Biochemist: How does a nanobody grip a surface that mixes charged side chains, small hydrophobic patches and exposed backbone? Burying a polar group costs energy unless it finds a partner.

Structural biologist: That is the problem this YwbE family protein poses. Every structure and binding effect here is a computed estimate, with nothing measured.

Biochemist: The target, possibly just one domain, is: MSLEARAGTEPKRSGTEAEAIGSRRSMDGKNRKDIKPGMKVEIILKRDQKTGKLTEGVVKEILTNSSFHPHGIKVRLADGQVGRVARIVG

The starting nanobody, numbered sequentially along its chain, is: EVQLVESGGGLVQTGDSLRLSCAASGSIDSYSSLAWFRQAPGKQRELVARVLSSGSTQYADFAKVRFTISRDTAKQTVYLQMSSLRPEDTAVYYCAVQRRSDYYWGQGTQVTVSS

Backbone model:
């Protein structure tokens, strides 16, 4: 889950109220402002979308231009892999 | 929709063990990760333990020796085994699951450790 702490008053609501789940809302990777090159993240590769398998890596480049994406900001990792952030590690 | 129900909390003494359970409404095999968090009064909620779909585990420093996260896929249940409990472990413990970038919480179960 996202992290260090996450406040949310409800089950089911993704990305909301969940400031505490390893996964404060800022750690779920949906807001572009929370992601910087050099951060360690867990992403979901396109080939892993059905399973939700997480791949860990370091952000090299942020590919999503909008400030928010409901399925996670798209990034390129230092090793070249591309996917949507599901968790910001640090 | 994911529903999570924690149980197993309570009042225990320093040195006791306690196992928390979290029943999930859906298949826990389908989640990207499963986790336990805790929140003590006046503090931010913090990760205790997390298990990825790969089987890899992650623990907070305070939990590495004394706590174990596990799961029983037949029962759709996530566990947190806590040993050598201390008063500073007093907190509300929350079960959490991650489906891709979406995160779902239980309502929490209170653990109180008396000296």
């Amino acid at each position: 889950m996202s992290l260090e702490a996450r406040a949310g008053t409800e089950p089911k609501r993704s990305g909301t109220e969940a400031e505490a789940i390893g996964s404060r809302r800022s750690m779920d990777g949906k807001n572009r402002k929370d992601i910087k090159p050099g951060m360690k993240v867990e992403i979901i590769l396109k080939r892993d979308q059905k399973t939700g398998k997480l791949t860990e890596g370091v952000v090299k480049e942020i590919l999503t231009n909008s400030s928010f994406h409901p399925h996670g900001i798209k990034v390129r990792l230092a090793d070249g892999q591309v996917g949507r952030v599901a968790r910001i590690v640090g | 929709e994911v529903q999570l129900v924690e149980s197993g909390g309570g009042l225990v003494q320093t040195g006791d063990s306690l196992r928390l359970s979290c029943a999930a409404s859906g298949s826990i095999d389908s989640y990207s990760s499963l986790a336990w968090f805790r929140q003590a009064p006046g503090k931010q909620r913090e990760l205790v333990a997390r298990v990825l779909s790969s089987g890899s585990t992650q623990y907070a420093d305070f939990a590495k020796v004394r706590f174990t996260i596990s799961r029983d896929t037949a029962k759709q249940t996530v566990y947190l085994q806590m040993s050598s409990l201390r008063p500073e472990d007093t907190a509300v413990y929350y079960c959490a699951v991650q489906r891709r970038s979406d995160y779902y919480w239980g309502q929490g179960t209170q653990v109180t450790v008396s000296s």

The first candidate is L34M. Binder Leu34, in CDR1, has no steady target contact. Would this be a stronger or a weaker binder?

Structural biologist: Stronger, the prediction suggests, so it becomes the incumbent. Met34 makes no steady contact either, but the pose shifts: binder Ser101 trades target Ala86 for Lys30, and binder Tyr103 leaves target Ile21. The contacts don't readily explain the gain.

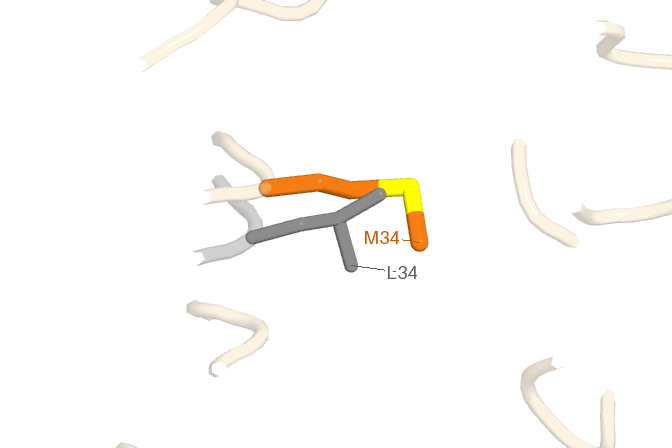
L34M, with the old side chain gray and the new one orange; target residues, blue in these close-ups, are too distant to appear. These views use one predicted model apiece and draw its polar contacts as dashes; only those that persist from model to model count as bonds in the text.

Biochemist: Binder Ser30, also in CDR1, just grazes target Thr51. Predict the consequence of S30D for engagement.

Structural biologist: Probably much weaker engagement. The model cannot place the binder reliably. Aspartate may bring bulk and charge where neither is accommodated.

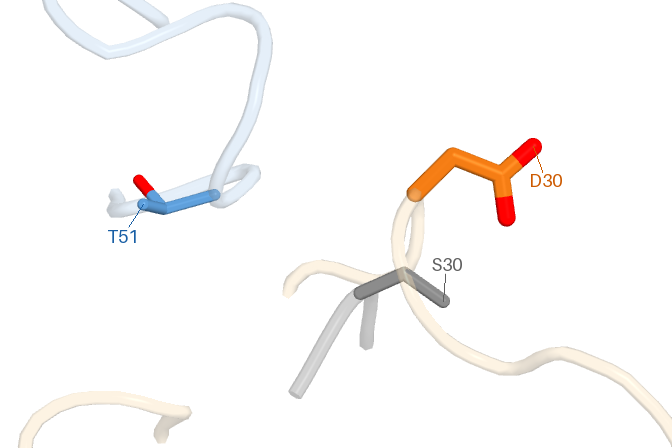
S30D laid onto the incumbent's pose, beside target Thr51.

Biochemist: Next is S32W+R50E+S101N. Ser32 in CDR1 hydrogen-bonds to the target's Gly52 backbone and touches Leu54. Arg50 in CDR2 forms a salt bridge with target Glu42 and lies against Arg87. Ser101 in CDR3 touches target Lys30. Does this compromise binding?

Structural biologist: Yes, severely, by prediction, and no dependable pose emerges. Glutamate would face the like-charged Glu42, and tryptophan could crowd the Gly52 loop, but the substitutions can't be judged separately.

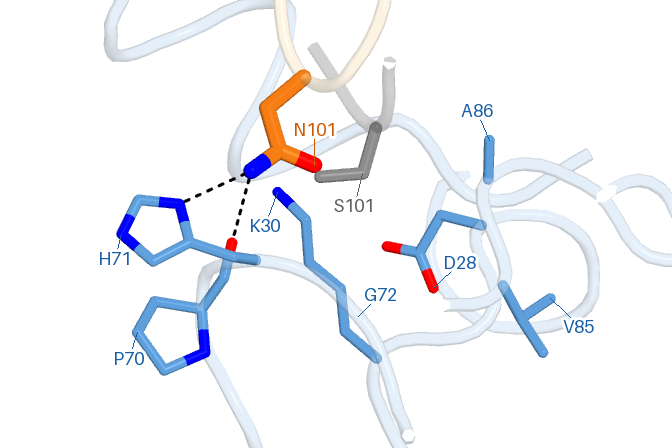
The S101N substitution, with target residues including Asp28, Lys30, His71 and Ala86.

Biochemist: Take S30A+S101N+Y103F. Ser30 grazes target Thr51 and Ser101 touches Lys30, while Tyr103 in CDR3 meets target Asp28 and hydrogen-bonds to the Ala86 backbone. Is this worse at binding than the incumbent?

Structural biologist: No, it's predicted to be better, and all three substitutions carry forward. In a shifted pose, Ala30 brushes target Lys50, Thr51 and Gly52. Asn101 hydrogen-bonds to the backbones of target Asp28 and His71, also touching Lys30 and Ala86. Phe103 gives up the hydrogen bond and rests against target Met27, Asp28 and Arg87. Asparagine's amide suits exposed backbone, though no substitution can take sole credit. Evidently Asn101 can be tolerated, despite the previous candidate.

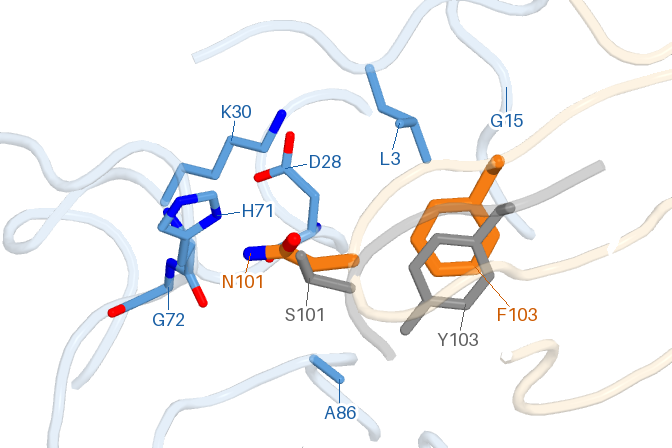
S101N+Y103F, with target residues including Asp28, Lys30, His71 and Ala86.

Biochemist: Binder Arg50 still pairs with target Glu42, close to the positive Arg87. Does R50F improve recognition?

Structural biologist: No, predicted recognition worsens sharply, and the placement becomes uncertain. Phenylalanine removes any repulsion from Arg87, but the lost salt bridge presumably matters more.

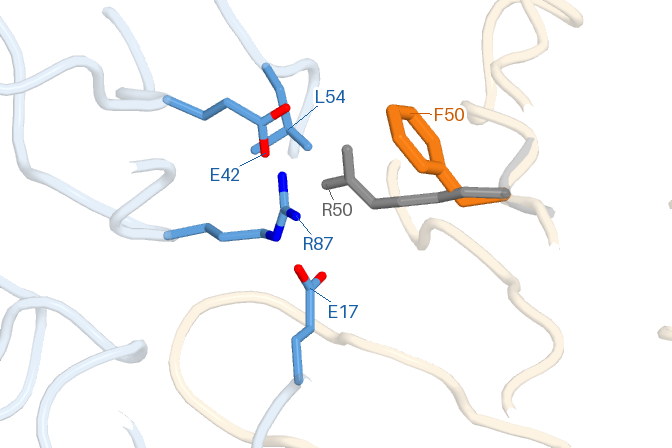
R50F laid onto the incumbent's pose, near target Glu42, Leu54 and Arg87.

Biochemist: Now S32N+R100L+Y104H. Ser32 holds target Gly52 and Leu54. In CDR3, Arg100 lies against target Ile44 and hydrogen-bonds to the Gln49 backbone, while Tyr104 has no lasting contact. What is the expected affinity change?

Structural biologist: A large predicted decrease, with no trustworthy complex. Leucine could suit Ile44, but its side chain cannot hydrogen-bond, and asparagine may fit poorly beside Gly52. The cause remains unresolved.

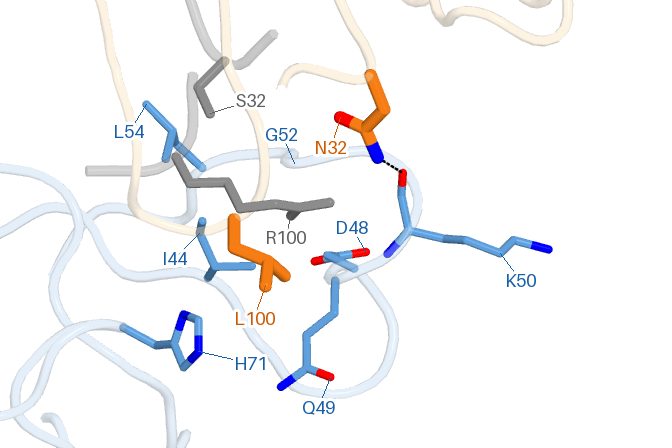
R100L and S32N, with target residues including Ile44, Gln49, Gly52 and Leu54.

Biochemist: Binder Asp102, in CDR3, makes a salt bridge with target Lys30. Would D102E bind more strongly or more weakly?

Structural biologist: Far more weakly, it seems from the prediction, which no longer settles on a pose. The charge is unchanged, so the extra methylene may misplace the carboxylate or disturb the loop.

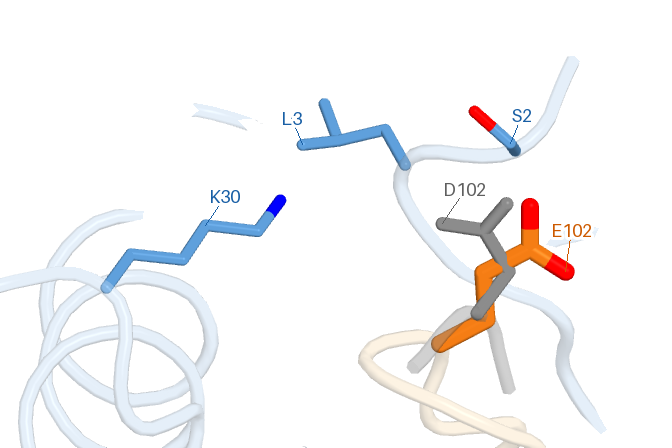
D102E, with target Ser2, Leu3 and Lys30.

Biochemist: Binder Ala30 lightly touches target Lys50, Thr51 and Gly52. What do you predict for engagement with A30F?

Structural biologist: Probably far weaker engagement, with the binder's position in doubt. Since aspartate also fares badly here, while serine and alanine are accepted, I infer that the position needs to stay small.

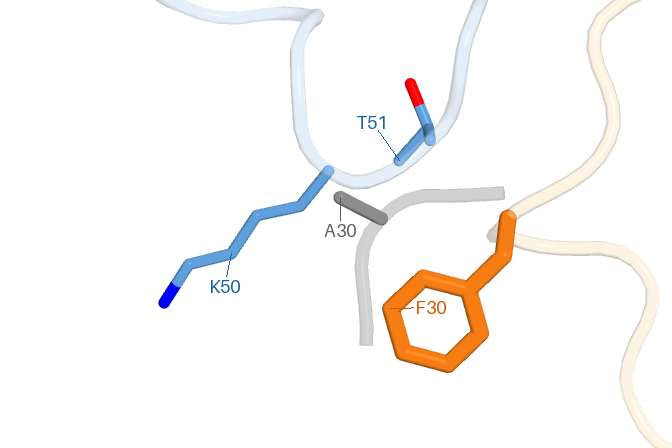
A30F beside target Lys50 and Thr51.

Biochemist: Its CDR1 neighbor Asp29 has no steady partner on the target. Does D29I compromise binding relative to the incumbent?

Structural biologist: Yes, heavily, in the model, which finds no convincing arrangement. Target contacts offer no explanation; perhaps aspartate helps shape CDR1.

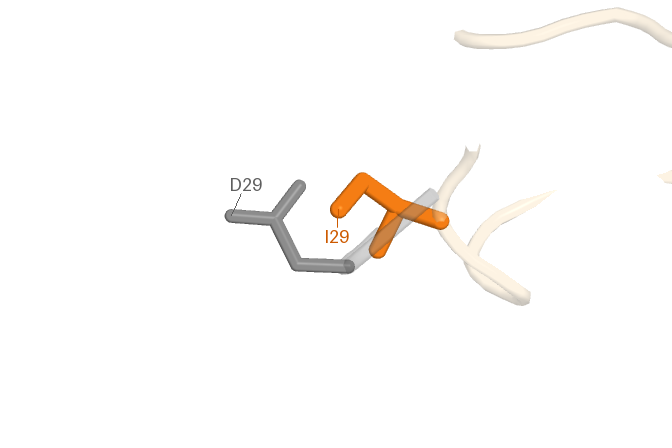
D29I laid onto the incumbent's pose, with no target residue near enough to draw.

Biochemist: Binder Ser32 keeps its hydrogen bond to the target's Gly52 backbone and its contact with Leu54. Is S32G worse at binding?

Structural biologist: Yes, predicted to be much worse, with no secure docking. This time position 32 changes alone. Glycine removes the hydroxyl and loosens the loop, so serine may supply a small, well-placed polar group, consistent with the poor showing of the tryptophan and asparagine combinations.

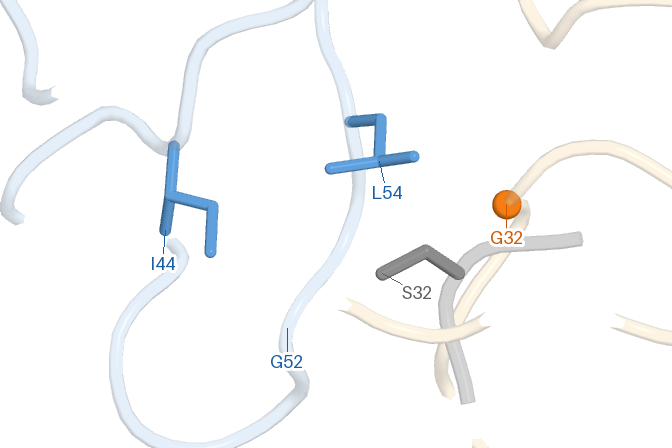
S32G, with target Ile44, Gly52 and Leu54.

Biochemist: Binder Leu52, in CDR2, makes only glancing contact with target Leu54. Does L52F give better recognition?

Structural biologist: No, modelled recognition deteriorates badly, and the pose is unreliable. Such a light contact explains little, though a rigid ring might crowd the nearby Glu42 salt bridge.

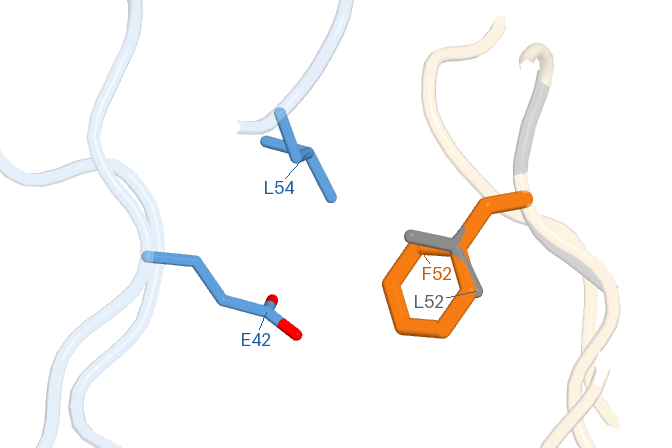
L52F laid onto the incumbent's pose, near target Glu42 and Leu54.

Biochemist: Binder Phe103 sits against target Met27, Asp28 and Arg87. What affinity change is expected for F103I?

Structural biologist: A steep computed decrease, without a credible bound structure. Tyrosine and phenylalanine both serve here, so a flat ring probably covers this surface in a way branched isoleucine cannot.

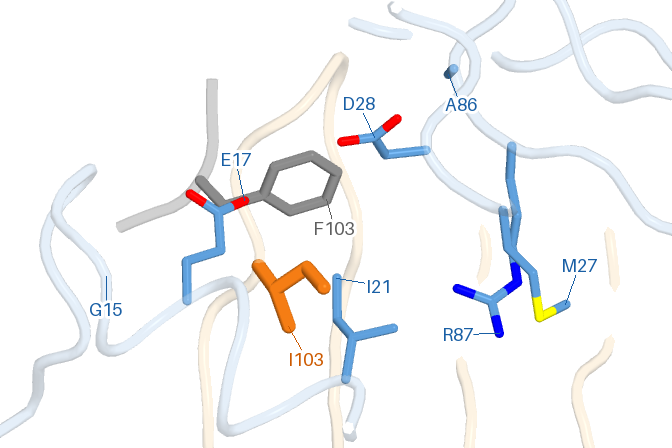
F103I, with target residues including Met27, Asp28, Ala86 and Arg87.

Biochemist: Consider Y31R+L52M+N101L. Tyr31 in CDR1 skims target Thr51, Leu52 skims Leu54, and Asn101 hydrogen-bonds to the Asp28 and His71 backbones. A stronger or a weaker candidate for binding?

Structural biologist: Much weaker, it appears, and the model cannot commit to a placement. Leucine would forfeit the amide's hydrogen bonds, but either companion substitution could also be responsible.

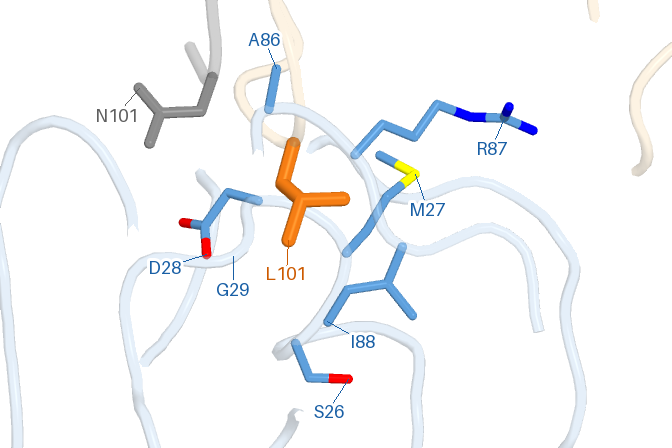
N101L laid onto the incumbent's pose, with target residues including Met27, Asp28, Ala86 and Arg87.

Biochemist: Binder Arg100 spans target Ile44 and the Gln49 backbone. Predict how R100G affects engagement.

Structural biologist: Probably a drastic weakening, with no well-defined complex. Arginine offers a hydrocarbon stem for packing and a polar tip for hydrogen bonding. Glycine has neither and may make CDR3 floppier.

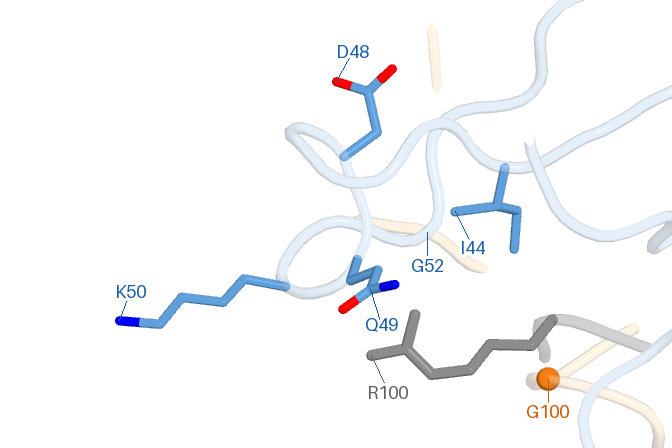
R100G laid onto the incumbent's pose, with target residues including Ile44, Gln49 and Lys50.

Biochemist: Then S53T+R100G+D102R. Ser53 in CDR2 brushes target Lys53, Arg100 holds Ile44 and Gln49, and Asp102 pairs with Lys30. Is binding compromised?

Structural biologist: Yes, greatly, according to the prediction, and the docking is again doubtful. R100G does that much alone, and Arg102 would put a positive charge beside target Lys30. We learn nothing separate about threonine.

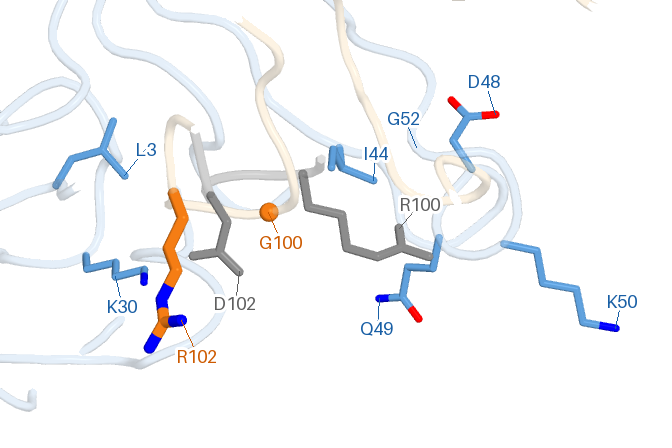
R100G and D102R laid onto the incumbent's pose, with target residues including Lys30, Ile44 and Gln49.

Biochemist: Back to binder Arg50, which bridges to target Glu42 and leans on Arg87. Does R50W bind worse than the incumbent?

Structural biologist: Yes, far worse in the model, with no pose to rely on. Tryptophan could in principle stack against Arg87, but, like phenylalanine and glutamate, it lacks the positive charge that Glu42 seems to require.

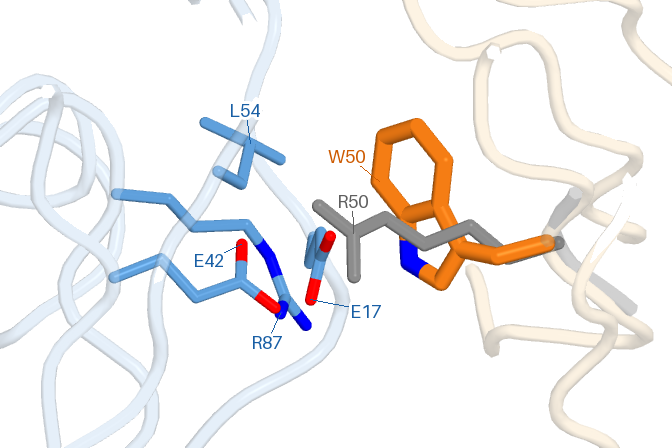
R50W laid onto the incumbent's pose, near target Glu42, Leu54 and Arg87.

Biochemist: Binder Asn101 hydrogen-bonds to the target's Asp28 and His71 backbones and touches Lys30 and Ala86. Does N101Y confer improved recognition?

Structural biologist: Yes, predicted recognition improves, and this becomes the incumbent. The pose shifts, and Tyr101 nestles against target Ile44, His71, Arg84, Val85 and Ala86 while hydrogen-bonding to Gln49. A ring that buries more surface yet keeps a polar tip plausibly outweighs asparagine's lost backbone bonds.

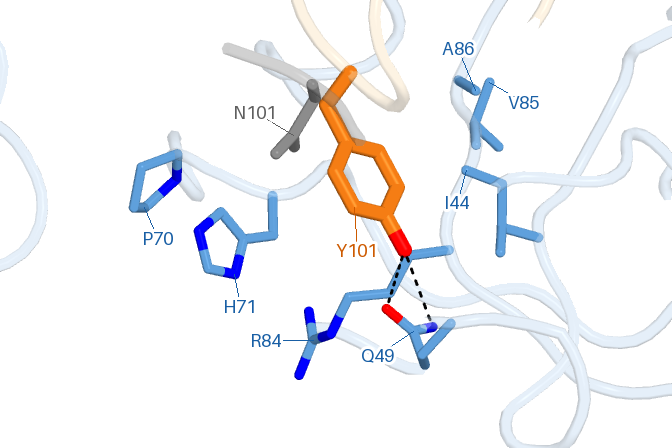
N101Y, with target residues including Ile44, Gln49, His71, Arg84, Val85 and Ala86.

Biochemist: Which design is best overall?

Structural biologist: That last one, S30A+L34M+S101Y+Y103F relative to the start. It is predicted to bind far better than the original, with a confidently modelled interface.

Its sequence is: EVQLVESGGGLVQTGDSLRLSCAASGSIDAYSSMAWFRQAPGKQRELVARVLSSGSTQYADFAKVRFTISRDTAKQTVYLQMSSLRPEDTAVYYCAVQRRYDFYWGQGTQVTVSS

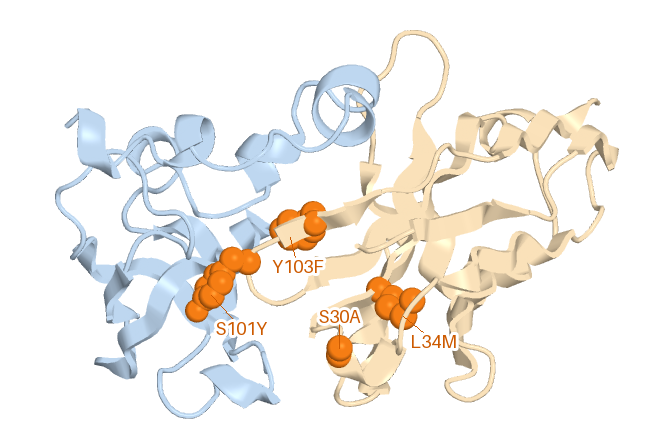
The final complex, with the target pale blue, the binder pale orange and side chains that differ from the start as orange spheres.

Biochemist: So what does this target want from a binder?

Structural biologist: The predictions favor an interface centered on CDR3. That means arginine at 100 for target Ile44 and Gln49, tyrosine at 101 for the patch around His71 and Val85, aspartate at 102 for Lys30, and an aromatic ring at 103 for Met27, Asp28 and Arg87.

Around that core, they favor binder Arg50 opposite target Glu42, Ser32 against Gly52 and Leu54, a small residue at 30 and, for unclear reasons, methionine at 34. Binder Gln98 bonds to the target's Ala86 backbone, and framework Phe37 and Trp105 cover Met27, though no candidate varies those binder positions.

They disfavor removing or lengthening the salt-bridge partners, putting glycine at 32 or 100, adding bulk at 30 or 52, and losing the ring at 103. Even binder Asp29, with no steady target contact, looks best left alone.